The binder covered a patch of an archaeal thioredoxin-like fold protein made up of a helix face, the methionine-bearing loop after it, and neighbouring strands flanked by charged residues. The binder was an antibody Fv, numbered sequentially along each chain. All structures and binding effects here were model predictions, so experiments might show something different.

Target sequence: MNVTFFKSKDCPQCPRAQQVLEETIEELGADISVRYVDISTQDGRIEALNSMVMNTPSLVVEEEVYGKDYLLDKSRLKEILAV

Starting Fv: VH: QVQLVQSGAEVKKPGSSVKVSCKASGGTFSKSSFSWVRQAPGQGLEWMGWISLFLRLPNYAQKFQGRVIITADESSNTAYMELNSLKSEDTAVYYCAKLFIPEDSDDDDDNPTDFDIWGQGTMVTVSS VL: DIVLTQTPLSLPVSLGDQASISCRSSQSLSPKRINKYFHWYLQKPGQSPKLLIYKASERFSGVPDRFSGSGSGTDFTLKISRVEAEDLGVYFCSQTGLGPSTTFGAGTKLELK

In silico complex, binder last:
């Protein structure tokens, strides 16, 4: 499973969201590959737009966009990452 | 309450340009996105494009690509739409609209696509 | 390019009638994605459009419970259980697709017989 995590440098909740994501993947023991996109770059902002990502932190799973309320809640995050 | 107040009506000649402003008040301008939607007399709604203030990027409908420029000025809380090479078919009311982020969404999604606040509209008449 | 087809284009009613408006999308997105990006707007005479239903079925703040939205995939329906005078106007469906880009249906005019 491949997922994309969108972050930015001026994002207070991005470090916690990334930690929760990585811990959740470890707890699931799942083969999940995470690609990280930093919207501080123009290429990162274009990719966010094309993925319908308009805020950070965001996670894209199978073309669905999930925001901070999923990324800060392991139970909800496990639901979308479980196969 | 966020309000969107647009600039006044304009009468233009074919071949000229128009720039319509949309000033936001009573809320947060940063991280917002604004769409521009027009309505010709007696016709439906036509999406022209939008700008994301968080990504600082516009996106345009294919029909208007190359003729429309959508910008924003965060210091004045104002979004702009400029339409170039005007034709009589561009006679319409031009609306700005702001995205809504539902606080109580089941998805808890910060990436909405609905337009919850609309400006009052700006009539642009293109006549020879 | 997504095309939204609304039916009917004109819906004459008497006050108190039930009304039903359909919107069909030319493209299917994933079930979660299409519902998230599908909305209904009402434009009353002489006014700007206003959000009525978002995410296919969620009533916007202040919208009476006589309005309901349903559907998924390519077929969406807006119902009014008992039409009131304040409900008259033009109803537009919308869908946001990749790009992102937004499409509106042509509109359904709800009017008195």

## Step 1: heavy-chain L55G and D107N

Heavy-chain L55, in CDR-H2, rested against the target helix at A48 and L49, while D107 in CDR-H3 grazed target R76. Here's what the pair did to predicted affinity: it lowered it sharply. The variant could not be placed reliably on the target. Glycine may have removed a hydrophobic anchor and loosened the loop, though D107N could have contributed.

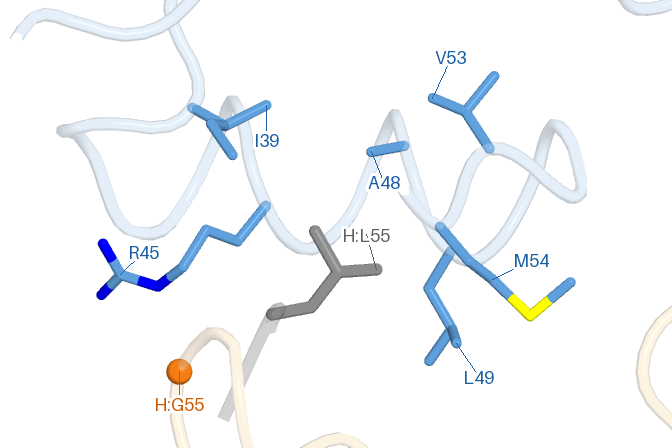
Heavy-chain L55G laid onto the earlier pose near target A48 and L49, with the old side chain gray, the new residue orange and target residues blue. The close-ups each come from a single predicted structure, whose polar contacts are dashed; the discussion ignores those that don't recur across predictions.

## Step 2: heavy-chain L55A and light-chain K32R

The same leucine became alanine, and light-chain K32 in CDR-L1, which lay against target E64, became arginine. The variant came out with a predicted affinity loss. Again the binding position was uncertain. A methyl group probably could not replace leucine against the helix.

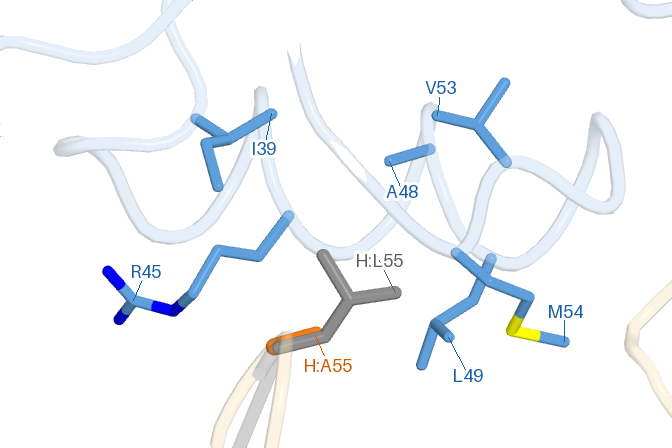
Heavy-chain L55A near target R45, A48 and L49.

## Step 3: heavy-chain F100P and D114N, light-chain P100G

Heavy-chain F100 and D114, in CDR-H3, had no lasting target contact. Light-chain P100, in CDR-L3, sat against target L49 and M52. For this variant, binding was expected to be stronger than the starting design's, and it became the running best.

The new glycine only brushed target M52, and the heavy-chain replacements stayed off the target. Heavy-chain D110 traded its salt bridge with target K68 for a hydrogen bond to the G67 backbone, and heavy-chain N111 swapped a backbone hydrogen bond from target M54 to M52. The loops may have settled differently, but no single mutation could be credited.

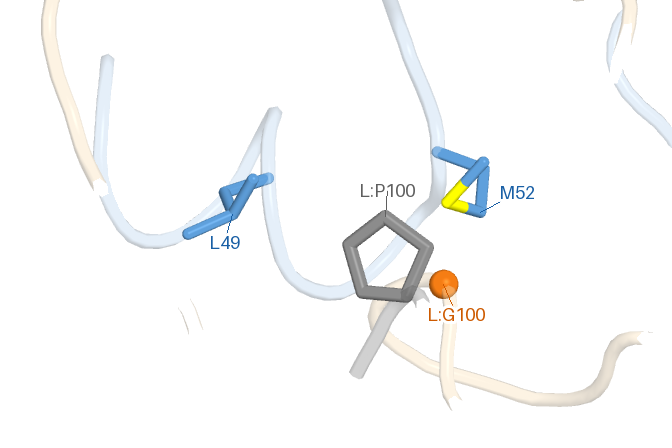
Light-chain P100G beside target L49 and M52.

## Step 4: heavy-chain L57N, P102R and P112L

Heavy-chain L57, in CDR-H2, covered target R45, I46 and L49. In CDR-H3, P102 skimmed target M54 and N55, and P112 had no consistent partner. The computed binding call was much weaker than the running best.

The asparagine lost target I46 and put a polar amide against a greasy surface. The arginine formed a salt bridge with target D69 but also approached the like-charged K68, while the new leucine grazed M54. Poorer helix packing or the loss of a loop-stiffening proline probably outweighed the new bridge.

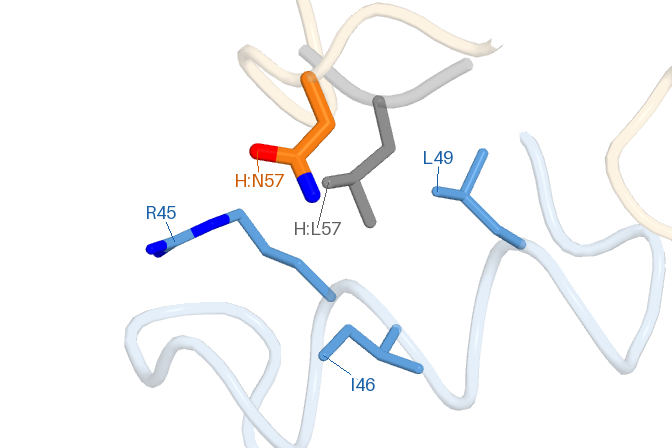
Heavy-chain L57N against target R45, I46 and L49.

## Step 5: heavy-chain F54H and light-chain K32H

Heavy-chain F54, in CDR-H2, nestled against target I39, M54 and N55, and light-chain K32 met target E64. With both histidines in the binder, predicted affinity fell. The light-chain histidine still reached E64, but the heavy-chain one contacted target N55 and T56, giving up I39 and M54. The smaller, more polar ring seemed a poorer match for those hydrophobic side chains.

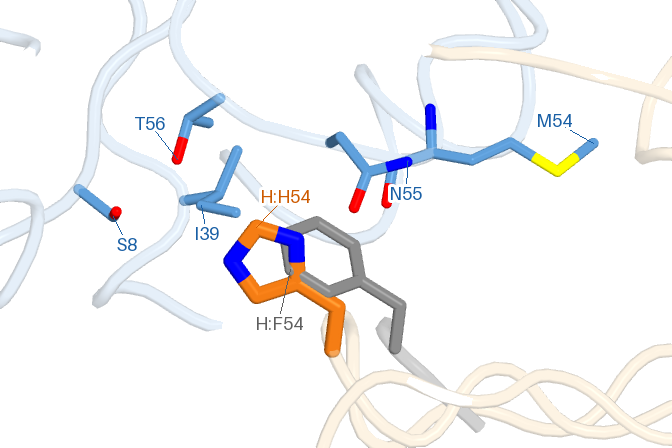
Heavy-chain F54H among target I39, M54, N55 and T56.

## Step 6: heavy-chain P112D and F115L, light-chain G100M

Neither heavy-chain residue engaged the target, and light-chain G100 only brushed target M52. Think of this set as neutral for predicted binding; it was not carried forward. The methionine reached target L49, M52 and M54, while heavy-chain D110 moved from target G67 to N55. The extra hydrophobic contact brought no net benefit, perhaps because changes in CDR-H3 offset it.

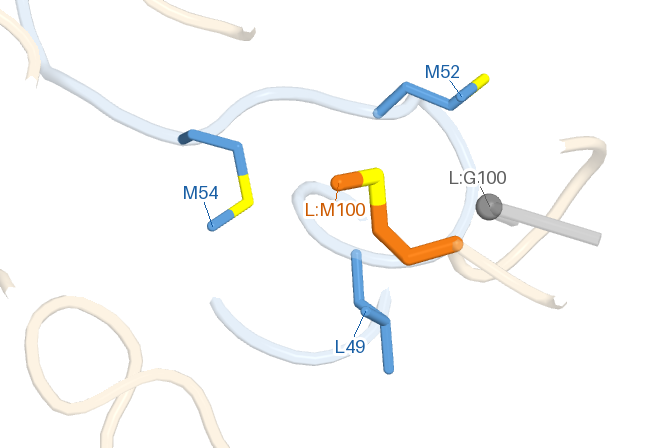
Light-chain G100M with target L49, M52 and M54.

## Step 7: heavy-chain P102T, light-chain K32F and G100E

Heavy-chain P102 had skimmed target M54 and N55, light-chain K32 had met E64, and light-chain G100 had brushed M52. Here's what the trio did: it cut predicted affinity steeply.

The threonine grazed only target N55, the phenylalanine stayed on E64, and the glutamate brushed M52. Such small contact changes explained little. Plausible costs included a floppier CDR-H3, a lost positive charge beside E64, and an acid next to a hydrophobic patch.

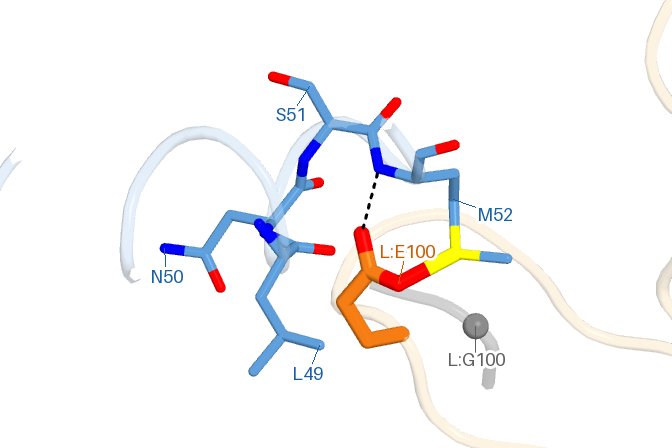
Light-chain G100E near target L49, N50 and M52.

## Step 8: heavy-chain L55A and T113S, light-chain G99L

In the running best, heavy-chain L55 leaned on target R45, A48 and L49 and made a backbone hydrogen bond to R45. Heavy-chain T113 grazed target M52, and light-chain G99 lightly met L49, N50 and M52. This variant showed a large predicted affinity loss.

The alanine kept only target L49, the serine still grazed M52, and the new leucine settled against N50. As in the opening steps, shortening heavy-chain L55 was the likely problem, although leucine may also have strained CDR-L3.

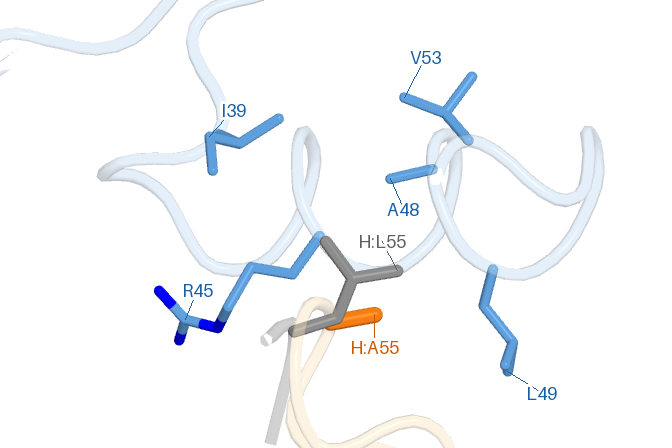
Heavy-chain L55A facing target R45, A48 and L49.

## Step 9: heavy-chain F115L and light-chain T96N

Neither heavy-chain F115 nor light-chain T96, in CDR-L3, held a persistent target contact in the running best. For this variant, binding was expected to be on par with that design, which stayed in place. Both replacements remained off the target, which probably explained the tolerance. Added contacts elsewhere, including heavy-chain D110 with target Y66, made no evident difference.

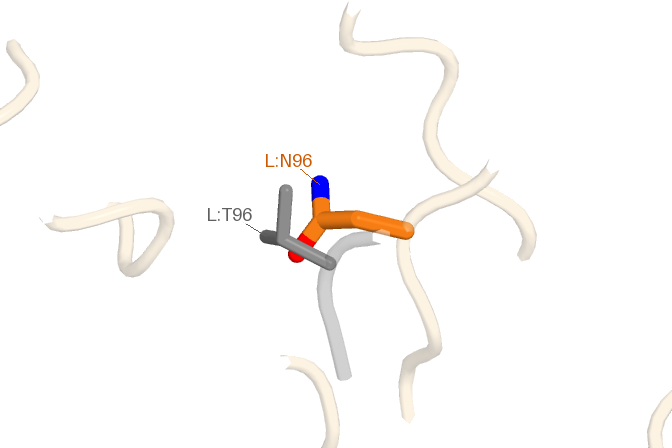
Light-chain T96N, with no target residue close enough to draw.

## Step 10: heavy-chain L57R and P102L, light-chain K32R

Heavy-chain L57 had covered target R45, I46 and L49, heavy-chain P102 had skimmed M54 and N55, and light-chain K32 had met E64. The modelled binding call was greatly weakened relative to the running best.

The heavy-chain arginine lost target L49 and brought a positive charge alongside R45, a likely penalty. The leucine pressed on target N55, and the light-chain arginine found a salt bridge with E62 and a hydrogen bond to the I80 backbone. Those gains apparently could not compensate.

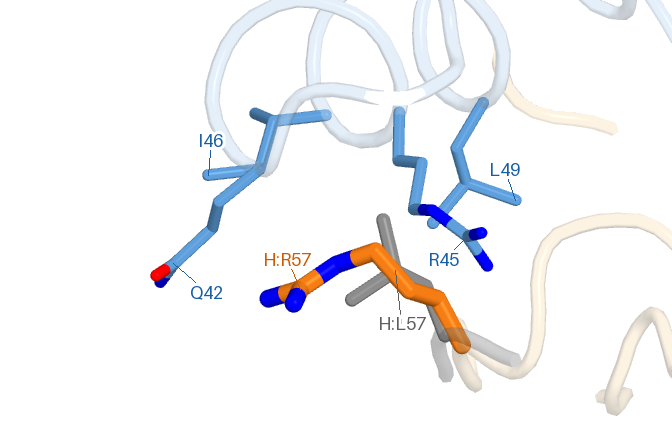
Heavy-chain L57R near target R45, I46 and L49.

## Step 11: heavy-chain P112L and light-chain L98A

Heavy-chain P112 had no regular target partner, and light-chain L98, in CDR-L3, grazed target N50. When these mutations went into the binder, predicted affinity rose, and the variant became the running best.

The new leucine brushed target M54, and the alanine lightly met N50 and M52. Heavy-chain D110 left target G67, recovered its salt bridge with K68 and gained a backbone hydrogen bond to N55. The benefit probably came through repositioning CDR-H3, though neither mutation was tested alone, and P112L had also been in step 4's losing set.

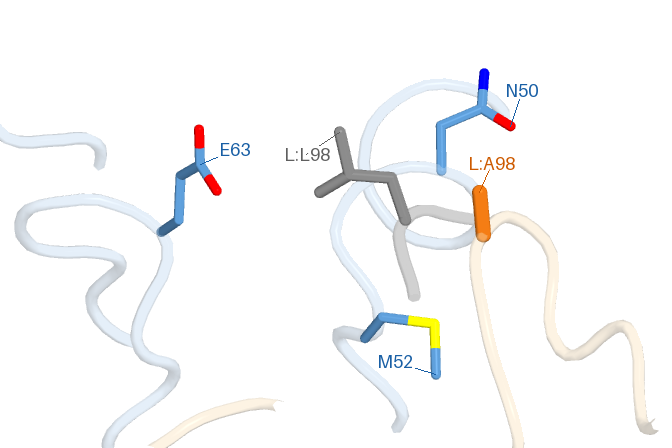
Light-chain L98A near target N50, M52 and E63.

## Step 12: heavy-chain R56W and N111L, light-chain S30I

Heavy-chain R56 lay against target R45 despite their like charges. Heavy-chain N111 hydrogen-bonded to target S58 and the backbone of M54 and N55, and also touched V65. Light-chain S30 grazed target E64. Think of this set as a predicted downgrade to binding.

The tryptophan and isoleucine made no lasting contact. The leucine lay against target M52 and M54, but its side chain could not hydrogen-bond. Losing the asparagine's polar network was the likeliest cost.

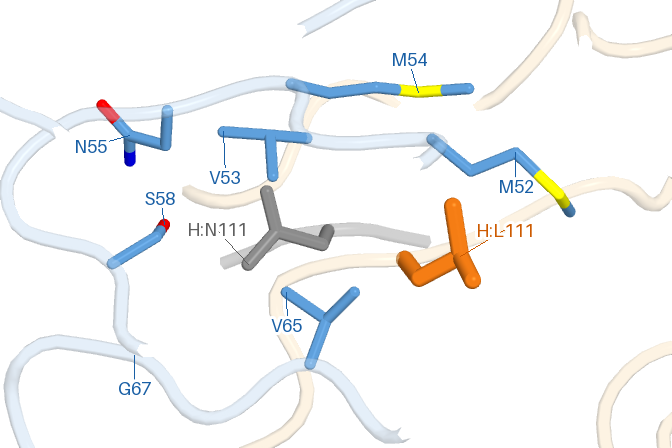
Heavy-chain N111L among target M52, M54, N55, S58 and V65.

## Step 13: heavy-chain S105G and light-chain T102I

Heavy-chain S105 in CDR-H3 and light-chain T102 in CDR-L3 both lacked stable target contacts. Here's what changing them did: it lowered predicted affinity. Neither replacement engaged the target, yet the binder shifted, and heavy-chain D110 lost its bonds to target N55 and K68. The effect seemed indirect, possibly through a more flexible CDR-H3.

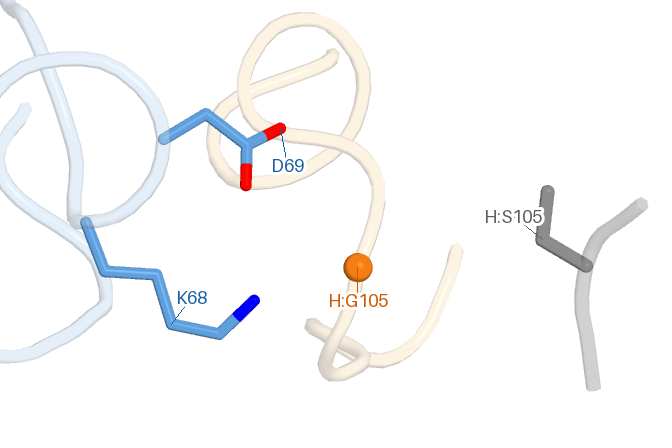
Heavy-chain S105G near target K68 and D69, with the old binder laid onto the new pose.

## Step 14: heavy-chain R56K and L57I, light-chain G97F

Heavy-chain R56 had lain against target R45, heavy-chain L57 had covered R45, I46 and L49, and light-chain G97 had grazed M52. The variant gave a predicted affinity loss. The lysine left R45, the isoleucine lost L49, and the phenylalanine still only grazed M52. Isoleucine branches closer to the backbone than leucine, so shape may have mattered as well as hydrophobicity.

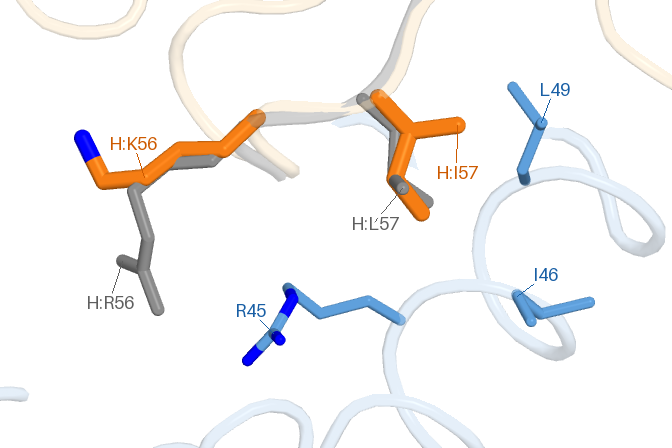
Heavy-chain L57I and R56K beside target R45, I46 and L49.

## Step 15: heavy-chain L57K and T113F, light-chain R33T

Heavy-chain L57 had spanned the target helix, and heavy-chain T113 had brushed target M52 and M54. Light-chain R33 had formed a salt bridge with target E63 and a backbone hydrogen bond to E64. For this variant, binding was expected to be far weaker than the running best's.

The lysine only grazed target I46, the threonine lost both of the arginine's bonds, and heavy-chain D110 let go of target N55 and K68. The phenylalanine's closer contact with M52 and M54 apparently could not repay those losses.

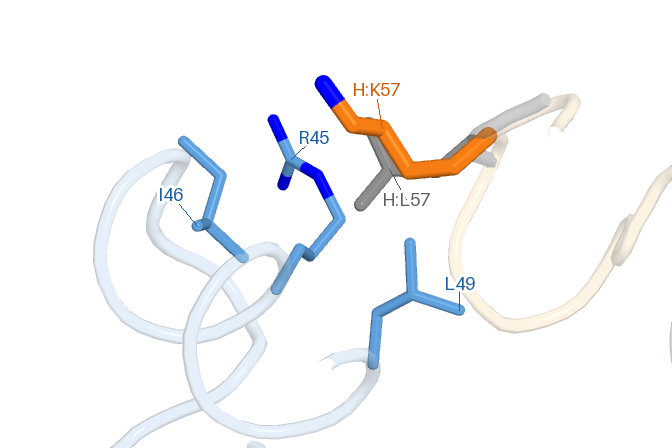
Heavy-chain L57K facing target R45, I46 and L49.

## What the predictions favored

The best design came from step 11 and carried heavy-chain F100P, P112L and D114N with light-chain L98A and P100G. It was predicted to bind far better than the start, with a confidently modelled interface.

Final Fv: VH: QVQLVQSGAEVKKPGSSVKVSCKASGGTFSKSSFSWVRQAPGQGLEWMGWISLFLRLPNYAQKFQGRVIITADESSNTAYMELNSLKSEDTAVYYCAKLPIPEDSDDDDDNLTNFDIWGQGTMVTVSS VL: DIVLTQTPLSLPVSLGDQASISCRSSQSLSPKRINKYFHWYLQKPGQSPKLLIYKASERFSGVPDRFSGSGSGTDFTLKISRVEAEDLGVYFCSQTGAGGSTTFGAGTKLELK

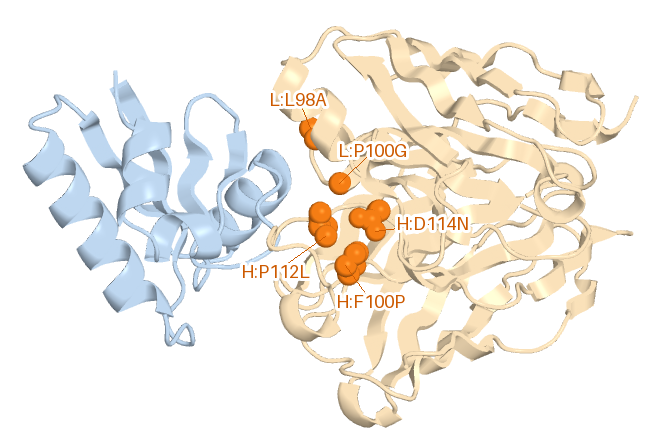
The final complex, with the target pale blue, the binder pale orange and side chains that differ from the start as orange spheres.

Because mutations always came in groups, the preferences at individual positions were inferences. The predictions favored hydrophobic CDR-H2 side chains on the target's helix and adjoining loop: heavy-chain W50 on L49 and M54, F54 on I39 and M54, and leucines at 55 and 57 around L49. Light-chain Y37 and T96 covered target M52.

Beside that patch, they favored matched polar groups: heavy-chain N111 for target S58 and the loop backbone, an acid at heavy-chain 110 for K68, and light-chain K32 and R33 by E64 and E63. Gains came with changes at the edge of the interface, including small residues at light-chain 98 and 100, that left these anchors in place.

The changes to avoid were shortening heavy-chain L55, putting polar or charged residues at heavy-chain 54 or 57, making N111 hydrophobic, and replacing heavy-chain P102, which was swapped only in variants with large predicted losses.